# Reshaping a minibinder against a bacterial NUDIX hydrolase

The starting design was a 63-residue helical minibinder that could not be placed with confidence on its target, a bacterial NUDIX hydrolase.

Starting binder: MRVLTKEEKLEYYLETMEYFLGQIPYYLKNLKAGDEVQMNVVRDSIEVFLKYAEKYKELKESN

Target: MFDEEKPLRHAIVAVIEDGDEVLIIERAPMDTWPGYWSSVTGSLEPGETQQHAIARECLEEVGLRVKPVRKLWESITRRAHFVLHWWQCELAGPREVKADPSEVSDYRWIKRDKLNDIELTFSDSRWFYREVYPRVRHDLEPEA

Here is the predicted structure of the unmutated complex.
């Protein structure tokens, strides 16, 4: 039954890192749950690569230049029929956020180990930050 | 900063288990050769499911 509908749509999730800190944003345009926090997200446009979508969305929503480093994860949203493509991204310029207030109402750079403490976030973001990101991060940054 | 009740945590644990288990059939059916990320999704899904089953048991048995 899960393949009963038409093709899944695709979106990126940009996990933007500056050292041991990660950017999270509060979503302004959310209909149901104002104040939800997550990483920068956006739909792919037709013919657009995931790396290009990351660069475009980060510049548009938070005014940041980032370098997509590697793909970390995929997840499927059951309600919206999206495949989310989660990417590690490094900050590639100044860390000053220039948020578009029509899309982003607030932002924080927080320590990576504080991501589990986010209370108002989407279920897939909570699962990623809590269960997936720590596992993938060990693969990316060897222990000293 | 909302604090979840015991019952809200138990429901969250069950939703987490359902979510991770539920995406496995898609990836098993559509897995592309050499796609390490998709293979890791399957592996992570099983591991997360088992972890949350234990968390559910522990919380259910606590005061």
């Amino acid at each position: 039954m899960f393949d009963e509908e038409k093709p899944l749509r695709h979106a990126i999730v940009a996990v933007i890192e500056d050292g041991d800190e990660v950017l999270i944003i509060e979503r302004a345009p959310m209909d149901t749950w104002p104040g939800y926090w997550s990483s920068v997200t956006g739909s792919l446009e037709p013919g657009e690569t995931q790396q290009h979508a990351i660069a475009r969305e980060c510049l548009e929503e938070v005014g940041l230049r980032v370098k997509p480093v590697r793909k970390l994860w995929e997840s499927i949203t059951r309600r919206a029929h999206f495949v989310l493509h989660w990417w590690q991204c490094e900050l590639a310029g100044p860390r000053e956020v220039k948020a578009d207030p029509s899309e982003v109402s607030d932002y924080r750079w927080i320590k990576r180990d504080k991501l589990n403490d986010i209370e108002l976030t989407f279920s897939d973001s909570r699962w990623f930050y809590r269960e997936v990101y720590p596992r993938v991060r060990h693969d990316l940054e060897p222990e000293a | 900063m909302r604090v979840l009740t015991k019952e809200e945590k138990l429901e969250y644990y069950l939703e987490t288990m359902e979510y991770f288990l539920g995406q496995i059939p898609y990836y098993l059916k559509n897995l592309k050769a050499g796609d390490e990320v998709q293979m890791n999704v399957v592996r992570d899904s099983i591991e997360v499911f088992l972890k949350y089953a234990e968390k559910y048991k522990e919380l259910k048995e606590s005061n």

All structures and binding effects described here were computed, and none was measured. Each design made one or two swaps in the incumbent, the best design so far, and was compared with it.

## F20Y+V37L

F20Y+V37L was predicted to bind worse than the start, which remained the incumbent. The swaps added a hydroxyl in the binder's first helix and enlarged an aliphatic side chain in its second. Neither design had a reliable placement, so contacts could not explain the difference.

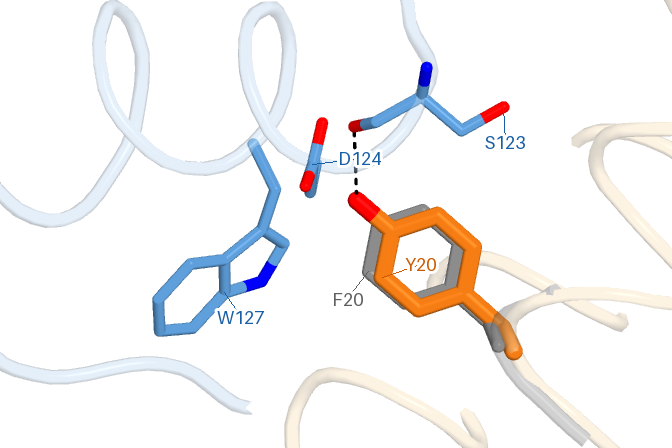
F20Y near target Ser123, Asp124 and Trp127, with the old binder laid onto the new pose; the old side chain is gray, the new one orange and the target's residues blue. Each close-up shows one of several predicted models, with close polar atoms joined by dashes; some don't hold up in repeat predictions, and the text doesn't count them.

## Y12E

Y12E gave a far better predicted binder and became the incumbent. The binder now had a defined position, with Glu12 in its first helix forming a salt bridge to target Arg130. Replacing a neutral ring with a carboxylate probably supplied an electrostatic anchor.

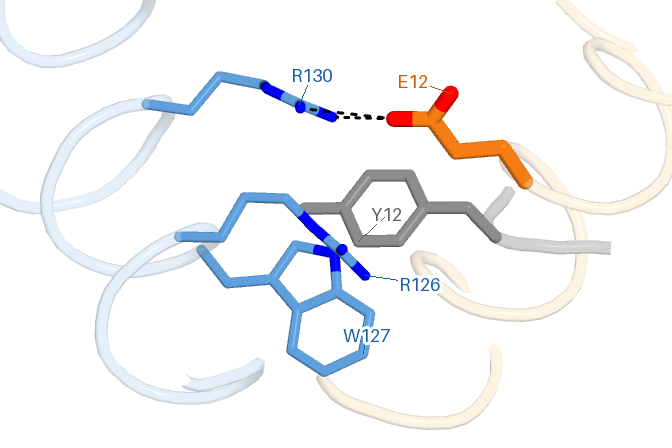
Y12E beside target Arg126, Trp127 and Arg130.

## M1Q+E15D

M1Q+E15D left predicted binding about the same and was not kept. The binder's N-terminal residue moved from target Asp117 to Glu119. In the first helix, Glu15 had grazed target Arg126 and Trp127, while the shorter Asp15 brushed only Trp127.

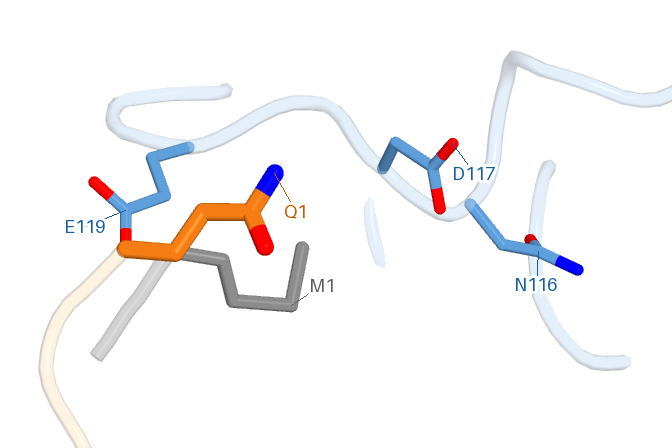
M1Q beside target Asn116, Asp117 and Glu119.

## F20Y+Y52Q

F20Y+Y52Q was a far poorer predicted binder and was discarded. Binder Phe20 had rested against target Trp127, Glu131 and Val132, while second-helix Tyr52 had hydrogen-bonded to that glutamate. Afterward, the placement was uncertain. Burying a hydroxyl at position 20, losing the ring at 52, or both could have been responsible.

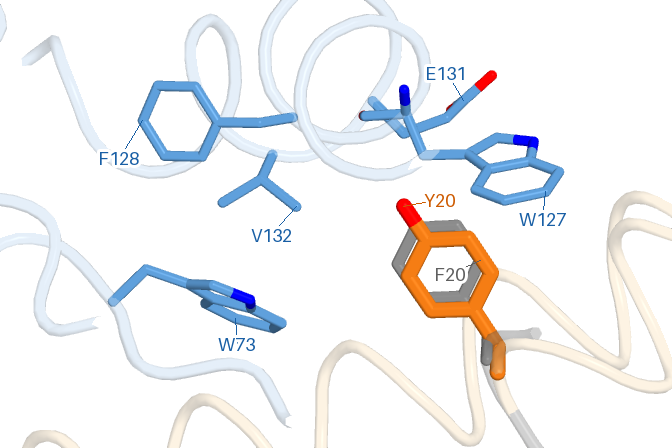
F20Y laid onto the earlier pose, near target Trp127, Glu131 and Val132.

## Y19W+V37E

With Y19W+V37E, the design was predicted to bind far worse, and the incumbent stayed. Binder Tyr19, in the first helix, had lain against target Asp124 and Trp127, and binder Val37 against target Lys71 and Trp73. No dependable pose survived, perhaps because the indole was too bulky or the carboxylate disrupted nonpolar packing.

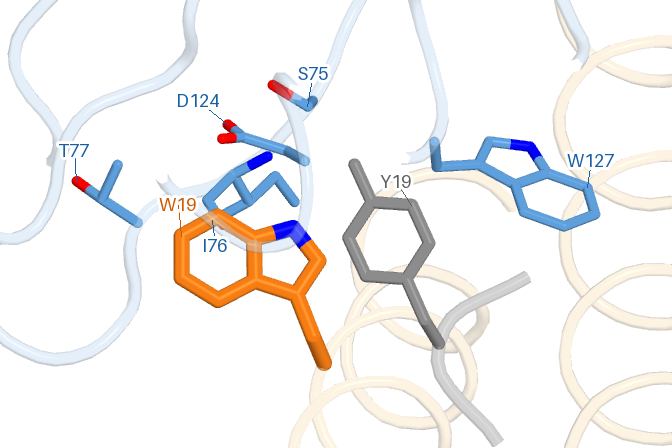
Y19W beside target Ile76, Asp124 and Trp127.

## V48I

V48I was predicted to bind about equally well and was not adopted. In the second helix, Ile48 met target Glu131 and Arg135 just as valine had, so the extra carbon found no new partner.

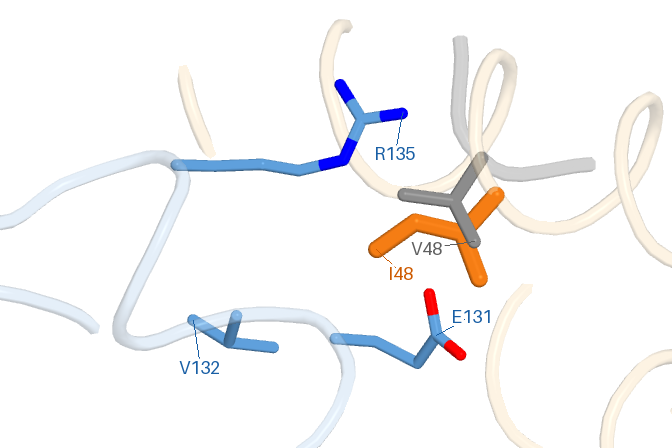
V48I beside target Glu131, Val132 and Arg135.

## M1N+A41 from valine (V41A)

M1N+V41A produced a better predicted binder, and both swaps were carried forward. Binder Asn1 gave up methionine's contact with target Asp117, and second-helix Ala41 only skimmed target Trp73 and Glu74, where valine had packed.

Elsewhere, binder Tyr19 reached target Trp73. Binder Tyr26 gained target Val83 and took over from its neighbor Tyr27 in hydrogen-bonding to target Glu74. The helices may have resettled, though neither swap could be credited alone.

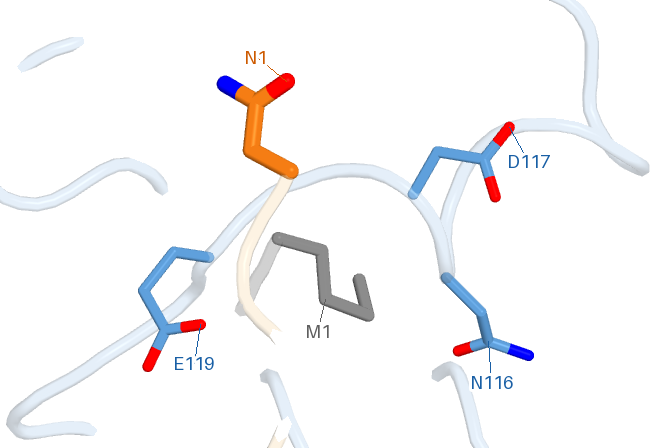
M1N beside target Asn116, Asp117 and Glu119.

## Y26R

Y26R was predicted to bind far worse and was dropped. First-helix Tyr26 had hydrogen-bonded to target Glu74 and nestled against target Leu8, Ile76 and Val83. Arginine left the binder without a reliable placement. Although it could in principle pair with the glutamate, it probably could not replace a ring on that hydrophobic patch.

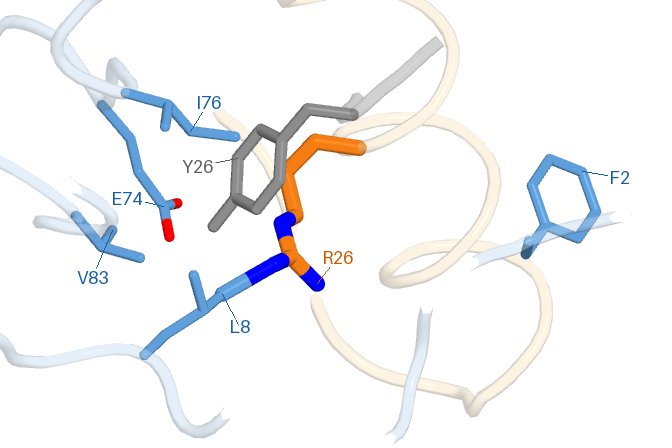
Y26R among target Leu8, Glu74, Ile76 and Val83.

## Q23N+A33E

Q23N+A33E made a much poorer predicted binder and was set aside. First-helix Gln23 had touched target Ser75 and hydrogen-bonded to the backbone of target Ile76. Asparagine, one carbon shorter, lost that bond. Binder loop residue 33 had no lasting contact in either form, making lost reach the likelier explanation.

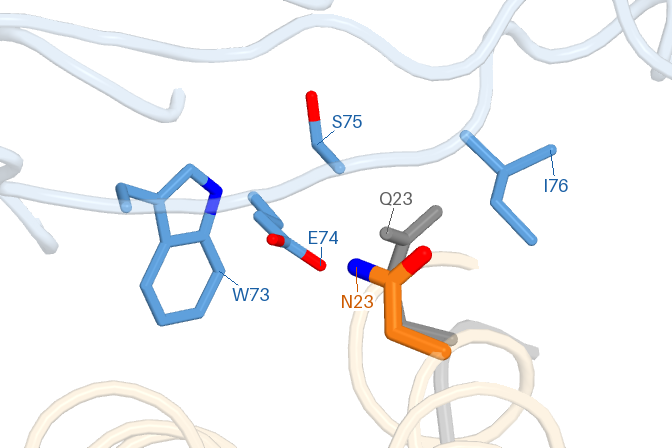
Q23N beside target Trp73, Ser75 and Ile76.

## A41L+E47F

A41L+E47F, both in the second helix, was predicted to bind far worse and was not kept. Binder Leu41 pressed against target Trp73 and Glu74, while binder Phe47 replaced a salt bridge to target Arg135 with packing alone. Binder Tyr27 also lost its hydrogen bond to target Trp73, suggesting that added bulk shifted the interface.

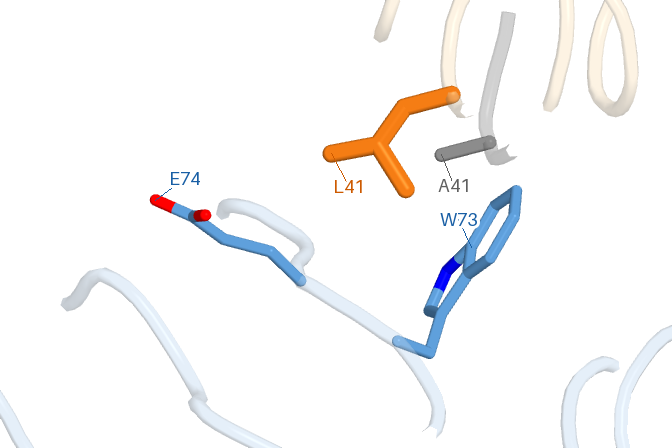
A41L beside target Trp73 and Glu74.

## E15Y

E15Y yielded a poorer predicted binder, leaving the incumbent in place. Binder Glu15 had by now formed a salt bridge with target Arg126. Tyrosine kept a contact with target Trp127 and reached target Arg78, but this apparently did not repay the lost charge pairing.

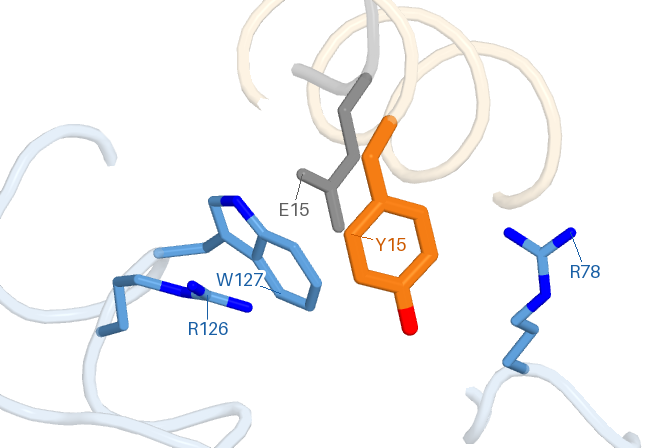
E15Y beside target Arg78, Arg126 and Trp127.

## Y19L+G22F

The Y19L+G22F design was predicted to bind much worse and was discarded. Binder Tyr19 had contacted target Trp73 and Trp127 and hydrogen-bonded to target Asp124, while Gly22, a helical turn away, had no steady partner. The pose became uncertain, so the cost of removing one ring could not be separated from that of adding another.

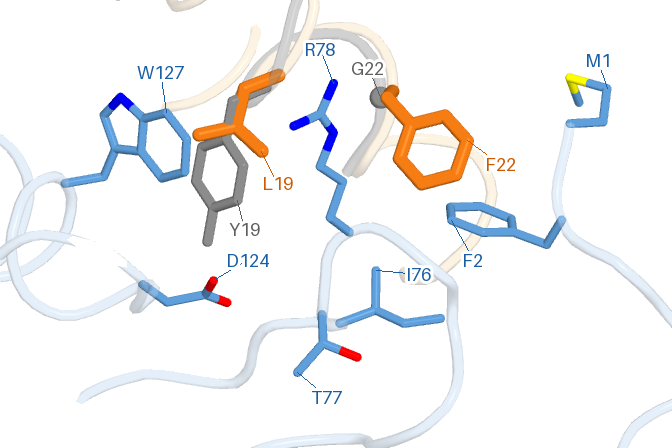
Y19L+G22F laid onto the earlier pose, near target Phe2, Ile76, Asp124 and Trp127.

## Q38R+D44I

Q38R+D44I was predicted to bind better and became the incumbent. In the second helix, Arg38 turned a hydrogen bond with target Glu74 into a salt bridge. Binder Ile44 kept aspartate's contact with target Arg135 and added nonpolar packing against target Val132. Either change, or both, could have helped. Binder Lys51 also gained packing against target Glu131, although salt bridges to target Glu4 and Asp139 were lost elsewhere.

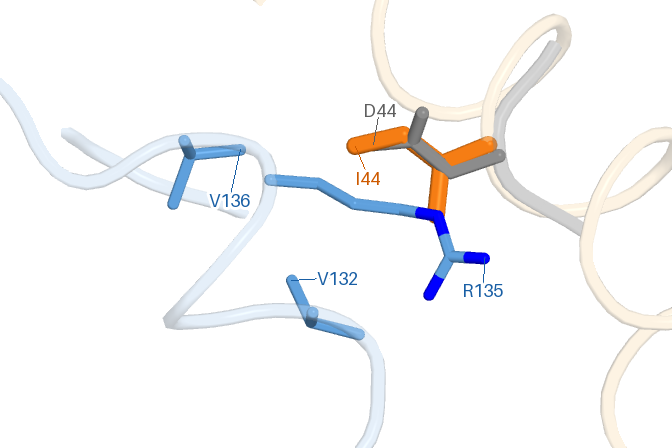
D44I beside target Val132, Arg135 and Val136.

## Y19Q+A41L

Y19Q+A41L was a comparable predicted binder, so the incumbent stayed. Binder Gln19 kept target Trp127 and hydrogen-bonded to the backbone of target Ile76, while binder Leu41 leaned on target Trp73. Gains may have balanced losses, which included binder Tyr26's bond to target Glu74. In this pairing, neither a ring at 19 nor a small residue at 41 was essential.

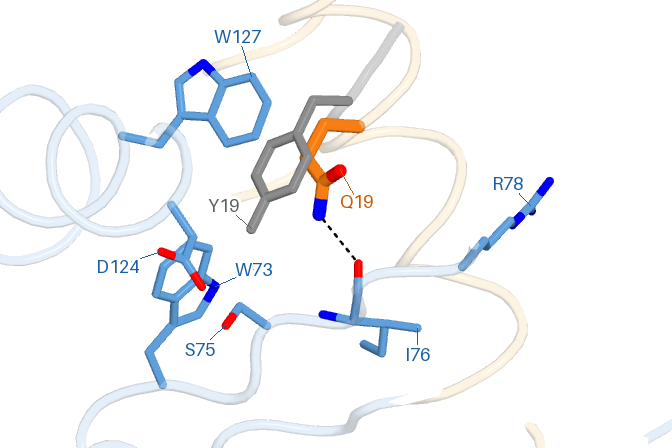
Y19Q beside target Trp73, Ile76 and Trp127.

## P25E

P25E was predicted to bind worse and was dropped. Neither residue at this first-helix position held a target contact, yet binder Tyr19 and Tyr27 lost packing and a hydrogen bond, respectively, with target Trp73. Proline often bends helices, and here it may have helped position those tyrosines.

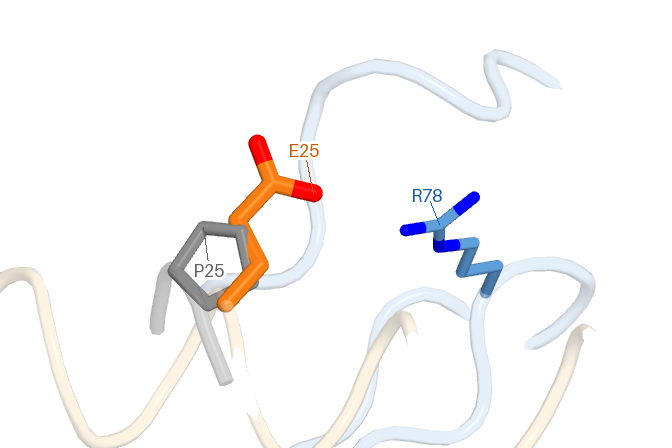
P25E near target Arg78.

## T16S+E47K

T16S+E47K made little difference to predicted binding and was not adopted. First-helix Ser16 still touched target Trp127 but lacked threonine's hydrogen bond, and binder Lys47 lost the salt bridge to target Arg135. A regained bridge between binder Glu15 and target Arg126 may have compensated.

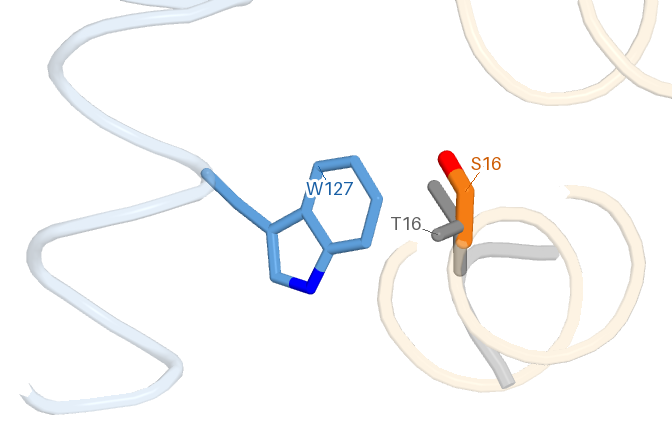
T16S beside target Trp127.

## E15Y+F20H

E15Y+F20H gave a far poorer predicted binder and was rejected. Binder Tyr15 again reached target Arg78. The smaller, more polar His20 only grazed target Trp127 and Val132 and lost target Glu131. Weaker hydrophobic packing plausibly contributed, though E15Y had already been unfavorable alone.

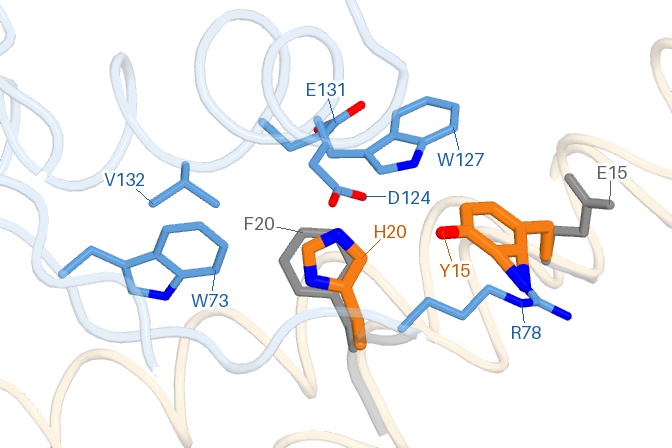
E15Y+F20H among target Arg78, Trp127, Glu131 and Val132.

## N1Q+Q23R

N1Q+Q23R was predicted to bind worse and was not kept. Binder residue 1 hydrogen-bonded to target Glu119 both before and after. Binder Arg23 preserved the bond to target Ile76's backbone but brought positive charge close to target Arg78. That repulsion may have contributed, as may binder Tyr26's lost contact with target Val83.

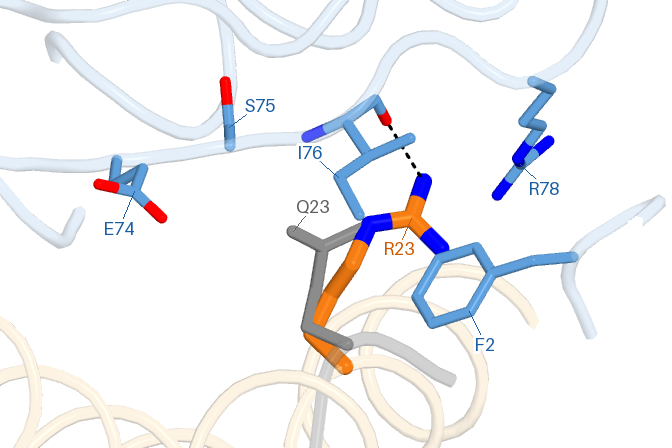
Q23R beside target Ser75, Ile76 and Arg78.

## The final design: M1N+Y12E+Q38R+V41A+D44I

The best design carried M1N+Y12E+Q38R+V41A+D44I. It was a far better predicted binder than the start, with a confidently modelled interface.

Final binder: NRVLTKEEKLEEYLETMEYFLGQIPYYLKNLKAGDEVRMNAVRISIEVFLKYAEKYKELKESN

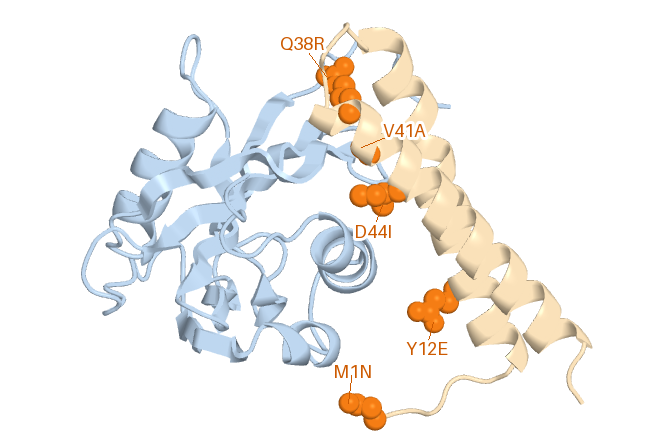
The final complex, with the target pale blue, the binder pale orange and side chains that differ from the start as orange spheres.

## What this target wants from a binder

The predictions favored hydrophobic packing supported by complementary charges. The clearest evidence was for an acid at binder position 12, facing target Arg130, and tyrosine at 26, over target Ile76 and Val83. Paired swaps less directly supported phenylalanine at 20 against target Trp127 and Val132, and a long, neutral amide at 23 reaching target Ile76's backbone. They also supported arginine at 38 opposite target Glu74, together with an aliphatic residue at 44 beside target Val132.

Binder positions 1, 16 and 48 tolerated some change, while results at 19, 41 and 47 varied with the residue and its accompanying swap. The predictions disfavored arginine at 26, tyrosine at 15 and designs with more polar rings at 20 or a shortened or positive side chain at 23. They also favored keeping binder Pro25 over glutamate, even though it made no steady contact.